Mutations in a minibinder against a bacterial dimethylsulfoniopropionate lyase family protein

The target is a bacterial protein of the dimethylsulfoniopropionate lyase family.

Target sequence: MKKDIKYSVEVKDGYAFKGVGGLVIRTIHPEVNGSDQLGMGVVYMYPGEELPPHSHFNEEAYFILSGEGYMTVDDEEIELKKNLSVYMPAESVHYTKNTGNEPLIFICALSPAPIAK

Starting minibinder sequence: RTKEELMEEMLEIQKNAYEEFRRTGDHSLLEKYLKKLEEVEKENGGDEQLQWLVDHSKNDLEDFFQYNQ

Predicted starting complex, target first:
Amino acid sequence: MKKDIKYSVEVKDGYAFKGVGGLVIRTIHPEVNGSDQLGMGVVYMYPGEELPPHSHFNEEAYFILSGEGYMTVDDEEIELKKNLSVYMPAESVHYTKNTGNEPLIFICALSPAPIAK
Amino acid sequence: RTKEELMEEMLEIQKNAYEEFRRTGDHSLLEKYLKKLEEVEKENGGDEQLQWLVDHSKNDLEDFFQYNQ
């Protein structure tokens, strides 16, 4: 059977869930649009929210759409600002916090997409 | 010990387990890591960050094996 592929997905039609680090909306994912391995979504991290230090085998990247924040990637400290890209190598330990007074909004991309339930 | 120290320990165990598996193919440290995650899950007192880290780590471990078959 052929997979049902959606070539474009608006954020409102993505799969949304709330985690400890904010609202995550998956738009490109095997179970959302039918991508093979690519994962991409948008994260809304509200003031004071944070993702604790964690690691995963996938590579990950952020692209900051708006807001202010702070990250560490292994030993690297990074101040987040609009138009910044951040790369997290596979198995890097990374931490993210909204340090501003407005939502920190960023695209997240992962390869491969996380599929475990 | 503090929550932060426990989380750092969990991350160190994870790192060592994945490195050992990649180097030798031996699952023993991965099994120890999973056991640690189950212990933290039972003993975290409802802490949201610890529970999130446990759930995330279990999912990562499952995905690691699916993609590294």

All structures and binding outcomes here are computed predictions, not measurements.

Round 1 introduces Y18Q, L53T, H56L and D63L into the starting binder, the initial baseline. In helix 1, Y18 rests against target E91. In helix 3, L53 touches target H54, binder H56 meets target H54 and H56, and D63 lies against target F57 and P114 to A116, hydrogen bonding to the I115 and A116 backbone. Together the mutations seem highly unfavorable to predicted binding. No reliable bound structure emerges, and the loss cannot be assigned to any one of them.

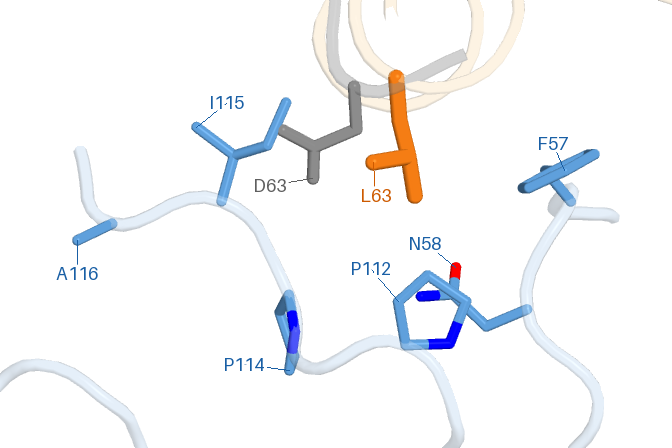
Binder D63L near target F57, P114, I115 and A116, with the old side chain gray, the new one orange and target residues blue. Each close-up shows one of several predicted models, with close polar atoms joined by dashes; the text follows the consensus of the predictions, so the two can differ.

Round 2 makes H56M alone, replacing the binder histidine that faces target H54 and H56. If tested, this variant is expected to come out ahead of the baseline. M56 keeps contact with target H54 but not target H56, and binder L11 now reaches target V93. A flexible, nonpolar chain may fit beside these target histidines more easily than another polar ring. H56M is carried forward.

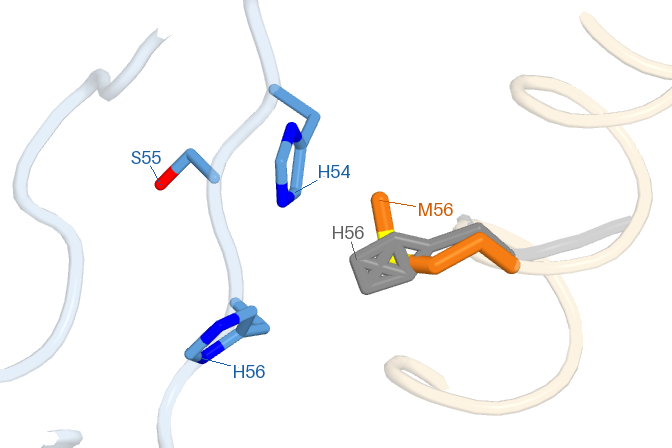
Binder H56M with target H54, S55 and H56.

Round 3 examines N59Q, at a helix 3 position touching target A116. The computed result is parity with the baseline. Q59 still touches A116, and binder L53 adds a contact with target P52. The site apparently accepts either amide length, and N59 stays.

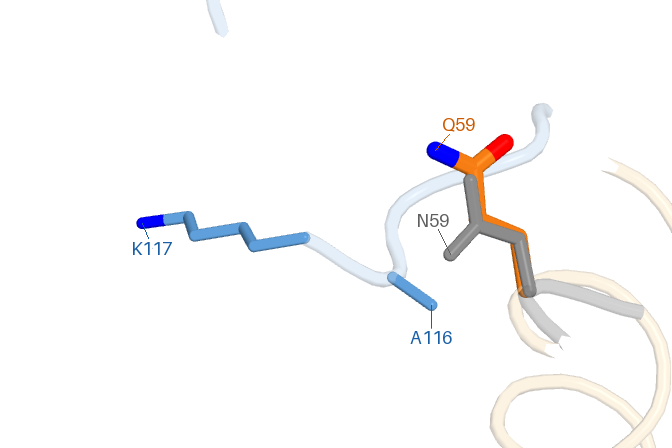
Binder N59Q with target A116 and K117.

Round 4 tests Q14L in helix 1, where the glutamine hydrogen bonds to the backbone of target S55. For predicted binding, the mutation is strongly detrimental. L14 still touches S55 but cannot form the bond. Binder D60 also loses its bond to the target F57 backbone, and binder L53 leaves target H54. A new salt bridge from binder K15 to target D74 does not compensate, which suggests that Q14 helps position both helices on this loop.

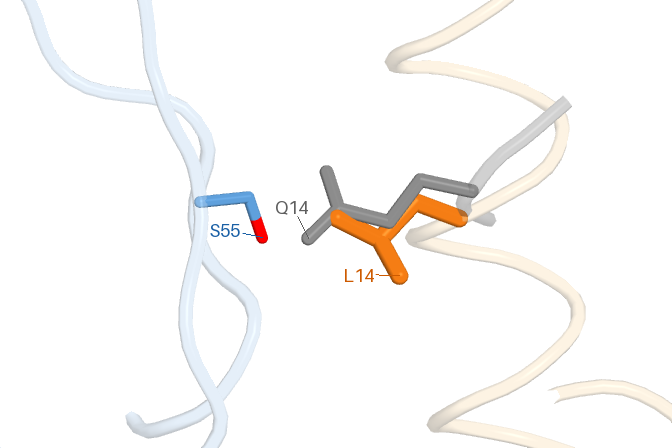
Binder Q14L with target S55.

Round 5 combines Y18Q, L53K, D60E and F64L. Binder Y18 and L53 contact target E91 and H54, respectively. D60 touches target H56 and bonds to the backbone of target F57, against which binder F64 also sits. Predicted affinity declines sharply, and the model cannot place the variant with confidence. Removing aromatic rings while lengthening the acid may disrupt the fit around F57, but the individual effects are unresolved.

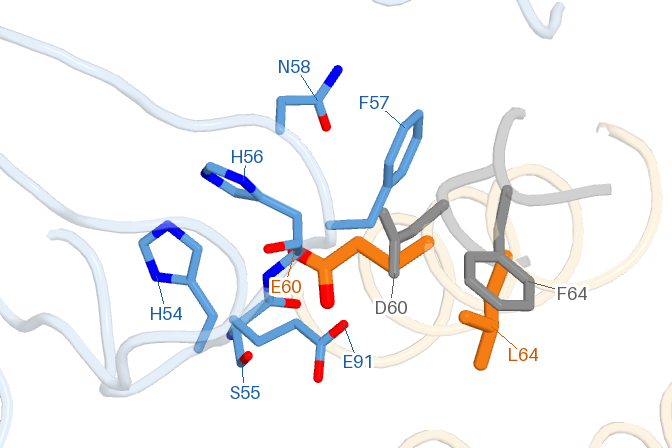
Binder D60E and F64L, overlaid on the earlier design's pose, with target H54 to N58 and E91.

Round 6 pairs L11F with F64Y. Binder L11 sits against target P53, H54 and V93, and binder F64 against target F57. The pair seems favorable to predicted binding. F11 adds target S55 to its contacts, while Y64 stays on F57. Binder Y18 now touches F57 and bonds to its backbone, and binder M7 shifts from target P52 to P53. Closer seating along this loop may explain the gain, though neither mutation can be credited alone. Both enter the baseline.

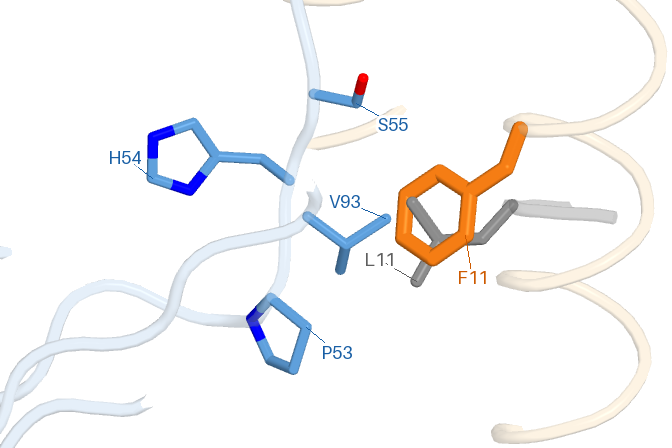
Binder L11F with target P53, H54, S55 and V93.

Round 7 makes F11Y and W52M. Binder F11 covers target P53 to S55 and V93, while W52 in helix 3 spans target V20, L51, P52 and H54. In a test, the variant should fall behind the baseline, according to the model. Y11 bonds to the P53 backbone but leaves S55, and M52 touches only target G19 and V20. Binder Q49 loses its bond to target E50, despite some added packing elsewhere. Losing the broad tryptophan ring is a plausible cause, though the new hydroxyl may contribute.

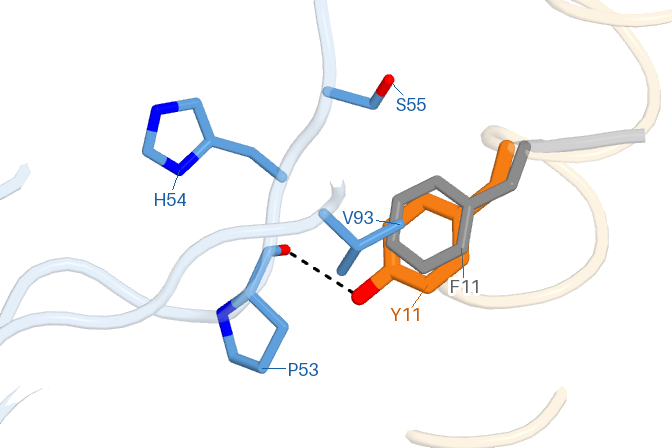
Binder F11Y with target P53, H54, S55 and V93.

Round 8 examines M56H with D63L. Binder M56 currently contacts target H54 and S55, and D63 bonds to the backbone of target I115 and A116. The result is a large predicted loss relative to the baseline, with no dependable docking arrangement. Leucine cannot make the aspartate's hydrogen bonds, but this round does not separate that effect from the return of histidine.

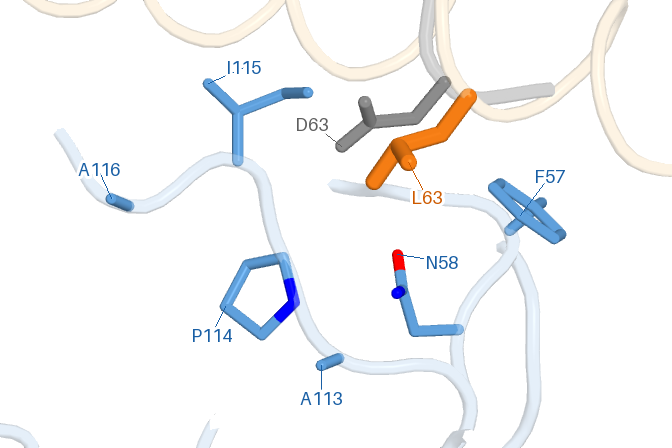
Binder D63L with target F57 and A113 to A116.

Round 9 applies M56H alone, removing the methionine from target H54 and S55. For binding, the reversion is predicted to be severely detrimental. The histidine again touches target H54 and H56. Binder Q14 loses its bond to the target S55 backbone, and binder Y18 detaches from target F57. In agreement with round 2, methionine appears to let neighboring residues settle onto the loop, and it is retained.

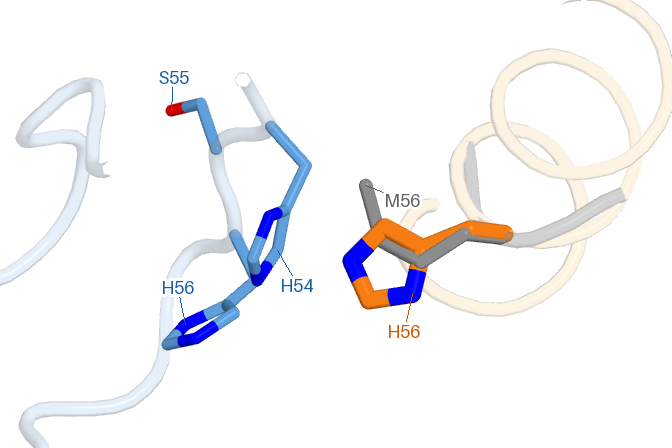
Binder M56H with target H54, S55 and H56.

Round 10 introduces F11L, Y18R, E48H and E62R. Binder F11 contacts target P53 to S55 and V93, and Y18 touches target E91 and F57, bonding to the latter's backbone. E48 has no persistent target partner, and E62 only grazes target A116. Predicted affinity improves. R18 gives up F57 but forms a salt bridge with E91 and a hydrogen bond to S55. L11 keeps H54, S55 and V93, R62 settles against A116, and H48 remains off the interface. Pairing a positive charge with E91 is a likely contributor, although it is not isolated. All four mutations are carried forward.

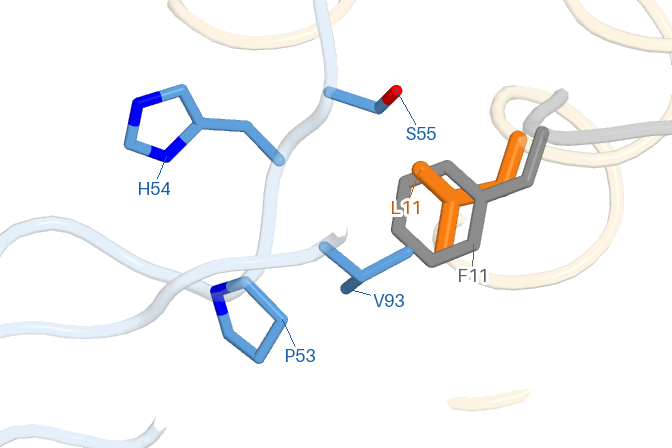
Binder F11L with target P53, H54, S55 and V93.

Round 11 tests D63L by itself. The aspartate contacts target F57 and P114 to A116, with hydrogen bonds to the I115 and A116 backbone. The mutation seems very unfavorable to modeled binding. L63 touches only I115. The binder also loses the R18 salt bridge to target E91, the Q49 bond to target E50 and the N59 contact with A116. Although the nearby target side chains are hydrophobic, their backbone apparently needs a polar partner, and losing it loosens distant contacts.

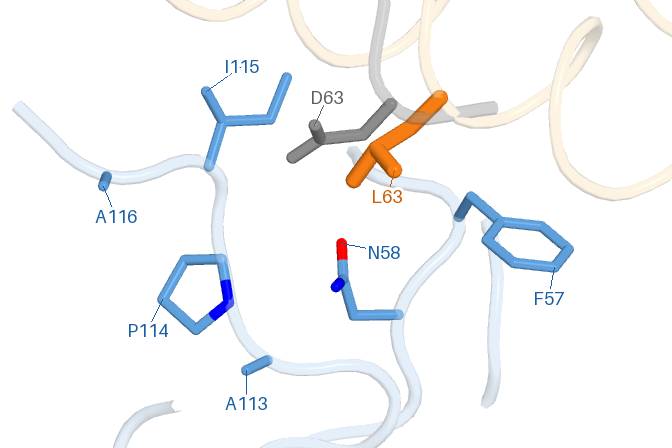
Binder D63L beside target F57, N58 and A113 to A116.

Round 12 makes R18L and R22L in helix 1. Both arginines form salt bridges with target E91, and R18 also bonds to target S55. If tested, the variant is expected to trail the baseline by a wide margin. Its position on the target is left uncertain. Leucines offer neither charge nor hydrogen bonds, so E91 is probably left without a suitable partner.

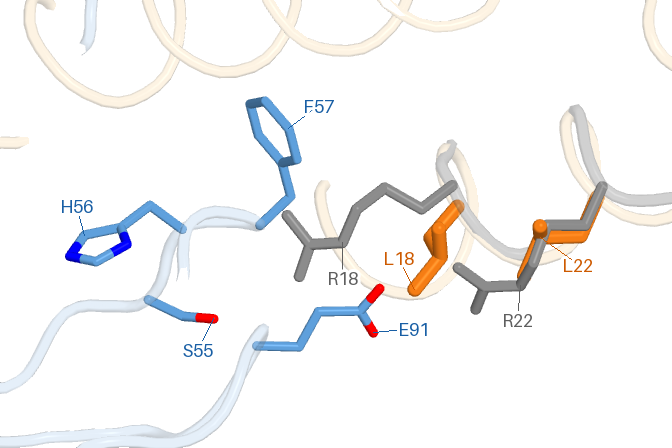
Binder R18L and R22L, overlaid on the earlier design's pose, with target S55, H56, F57 and E91.

Round 13 examines R22Y with Y67L. Binder R22 pairs with target E91, while Y67, near the end of helix 3, contacts target F57, P112 and I115 and bonds to the target A113 backbone. The computed result is a loss relative to the baseline. Y22 makes no lasting contact, L67 retains only P112, and binder D63 leaves target P114. Either the missing charge or the missing ring and hydroxyl could account for the decline.

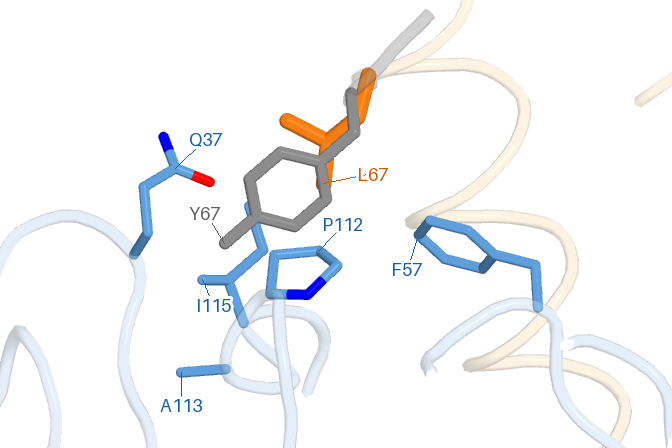
Binder Y67L with target F57, P112, A113 and I115.

Round 14 combines R18Y, Q49D, N59L and D63N. Binder R18 engages target S55 and E91, and Q49 touches target V20 and P52 and bonds to target E50. N59 rests on target A116, and D63 bonds to the target I115 and A116 backbone. For predicted binding, the set is strongly detrimental, and no credible complex is obtained. D49 may repel E50, and neutral N63 may hold the backbone less well, but neither explanation is tested separately.

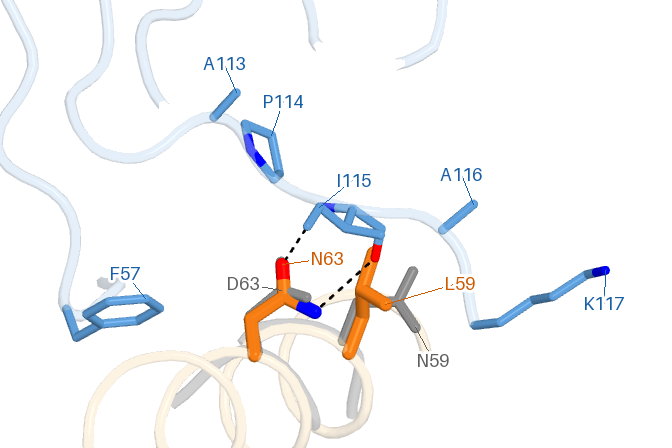
Binder D63N and N59L with target F57 and A113 to K117.

Round 15 pairs Q49N with D60N. Binder Q49 reaches target V20, P52 and E50, while D60 touches target H56 and bonds to the target F57 backbone. Predicted affinity drops steeply. The shorter N49 keeps only P52. N60 preserves the aspartate's interactions and adds packing on F57 and a bond to target N58, so its contacts do not explain the drop. The lost reach to E50, the lost charge at position 60, or both may be responsible.

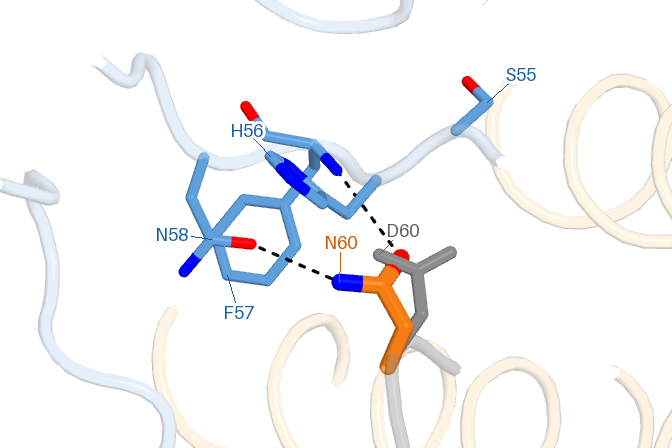
Binder D60N with target S55, H56, F57 and N58.

Round 16 tests L11V, shortening the binder side chain that touches target H54, S55 and V93. The mutation seems inconsequential for predicted binding. V11 loses H54 but keeps S55 and V93, suggesting some tolerance of size here. L11 is retained.

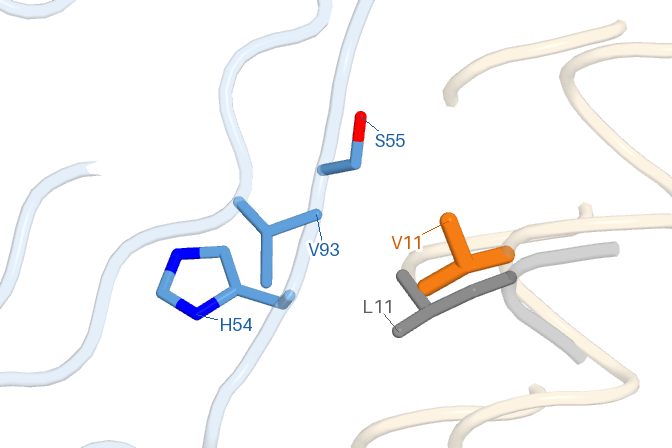
Binder L11V with target H54, S55 and V93.

The best design overall is the round 10 variant, carrying Y18R, E48H, H56M, E62R and F64Y. It has a confidently modeled interface and is predicted to bind far better than the starting design.

Final minibinder sequence: RTKEELMEEMLEIQKNAREEFRRTGDHSLLEKYLKKLEEVEKENGGDHQLQWLVDMSKNDLRDYFQYNQ

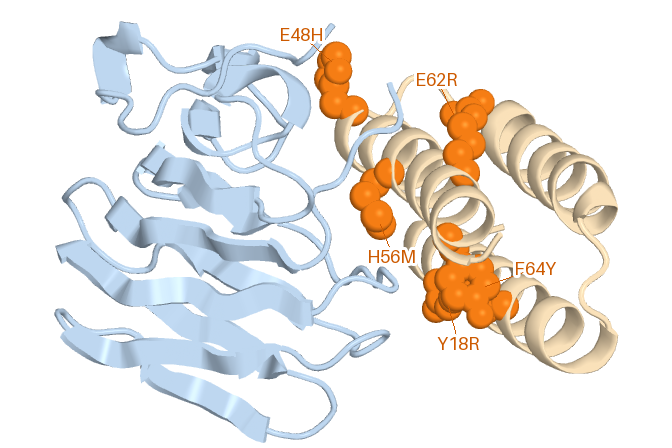
The final complex, with the target pale blue, the binder pale orange and side chains that differ from the start shown as orange spheres.

The predictions favor a binder that meets this target's loop backbones with polar groups and fills the space around them with nonpolar side chains. Single mutations give the clearest support to binder Q14 at the target S55 backbone, D63 at the target I115 and A116 backbone, and M56 beside target H54. Leucine at 14 or 63 and histidine at 56 are best avoided.

Evidence from combined mutations is less specific. It favors arginines at binder positions 18 and 22 facing target E91, a tryptophan at 52 spanning target V20, L51, P52 and H54, and aromatic residues at 64 and 67 around target F57, with Y67 also bonding to the target A113 backbone. It also supports keeping Q49 within reach of target E50 and D60 at the F57 backbone. Binder position 11 accepts leucine or valine, and position 59 either amide. Elsewhere, the predictions discourage trading a salt bridge or backbone hydrogen bond for hydrophobic contact alone.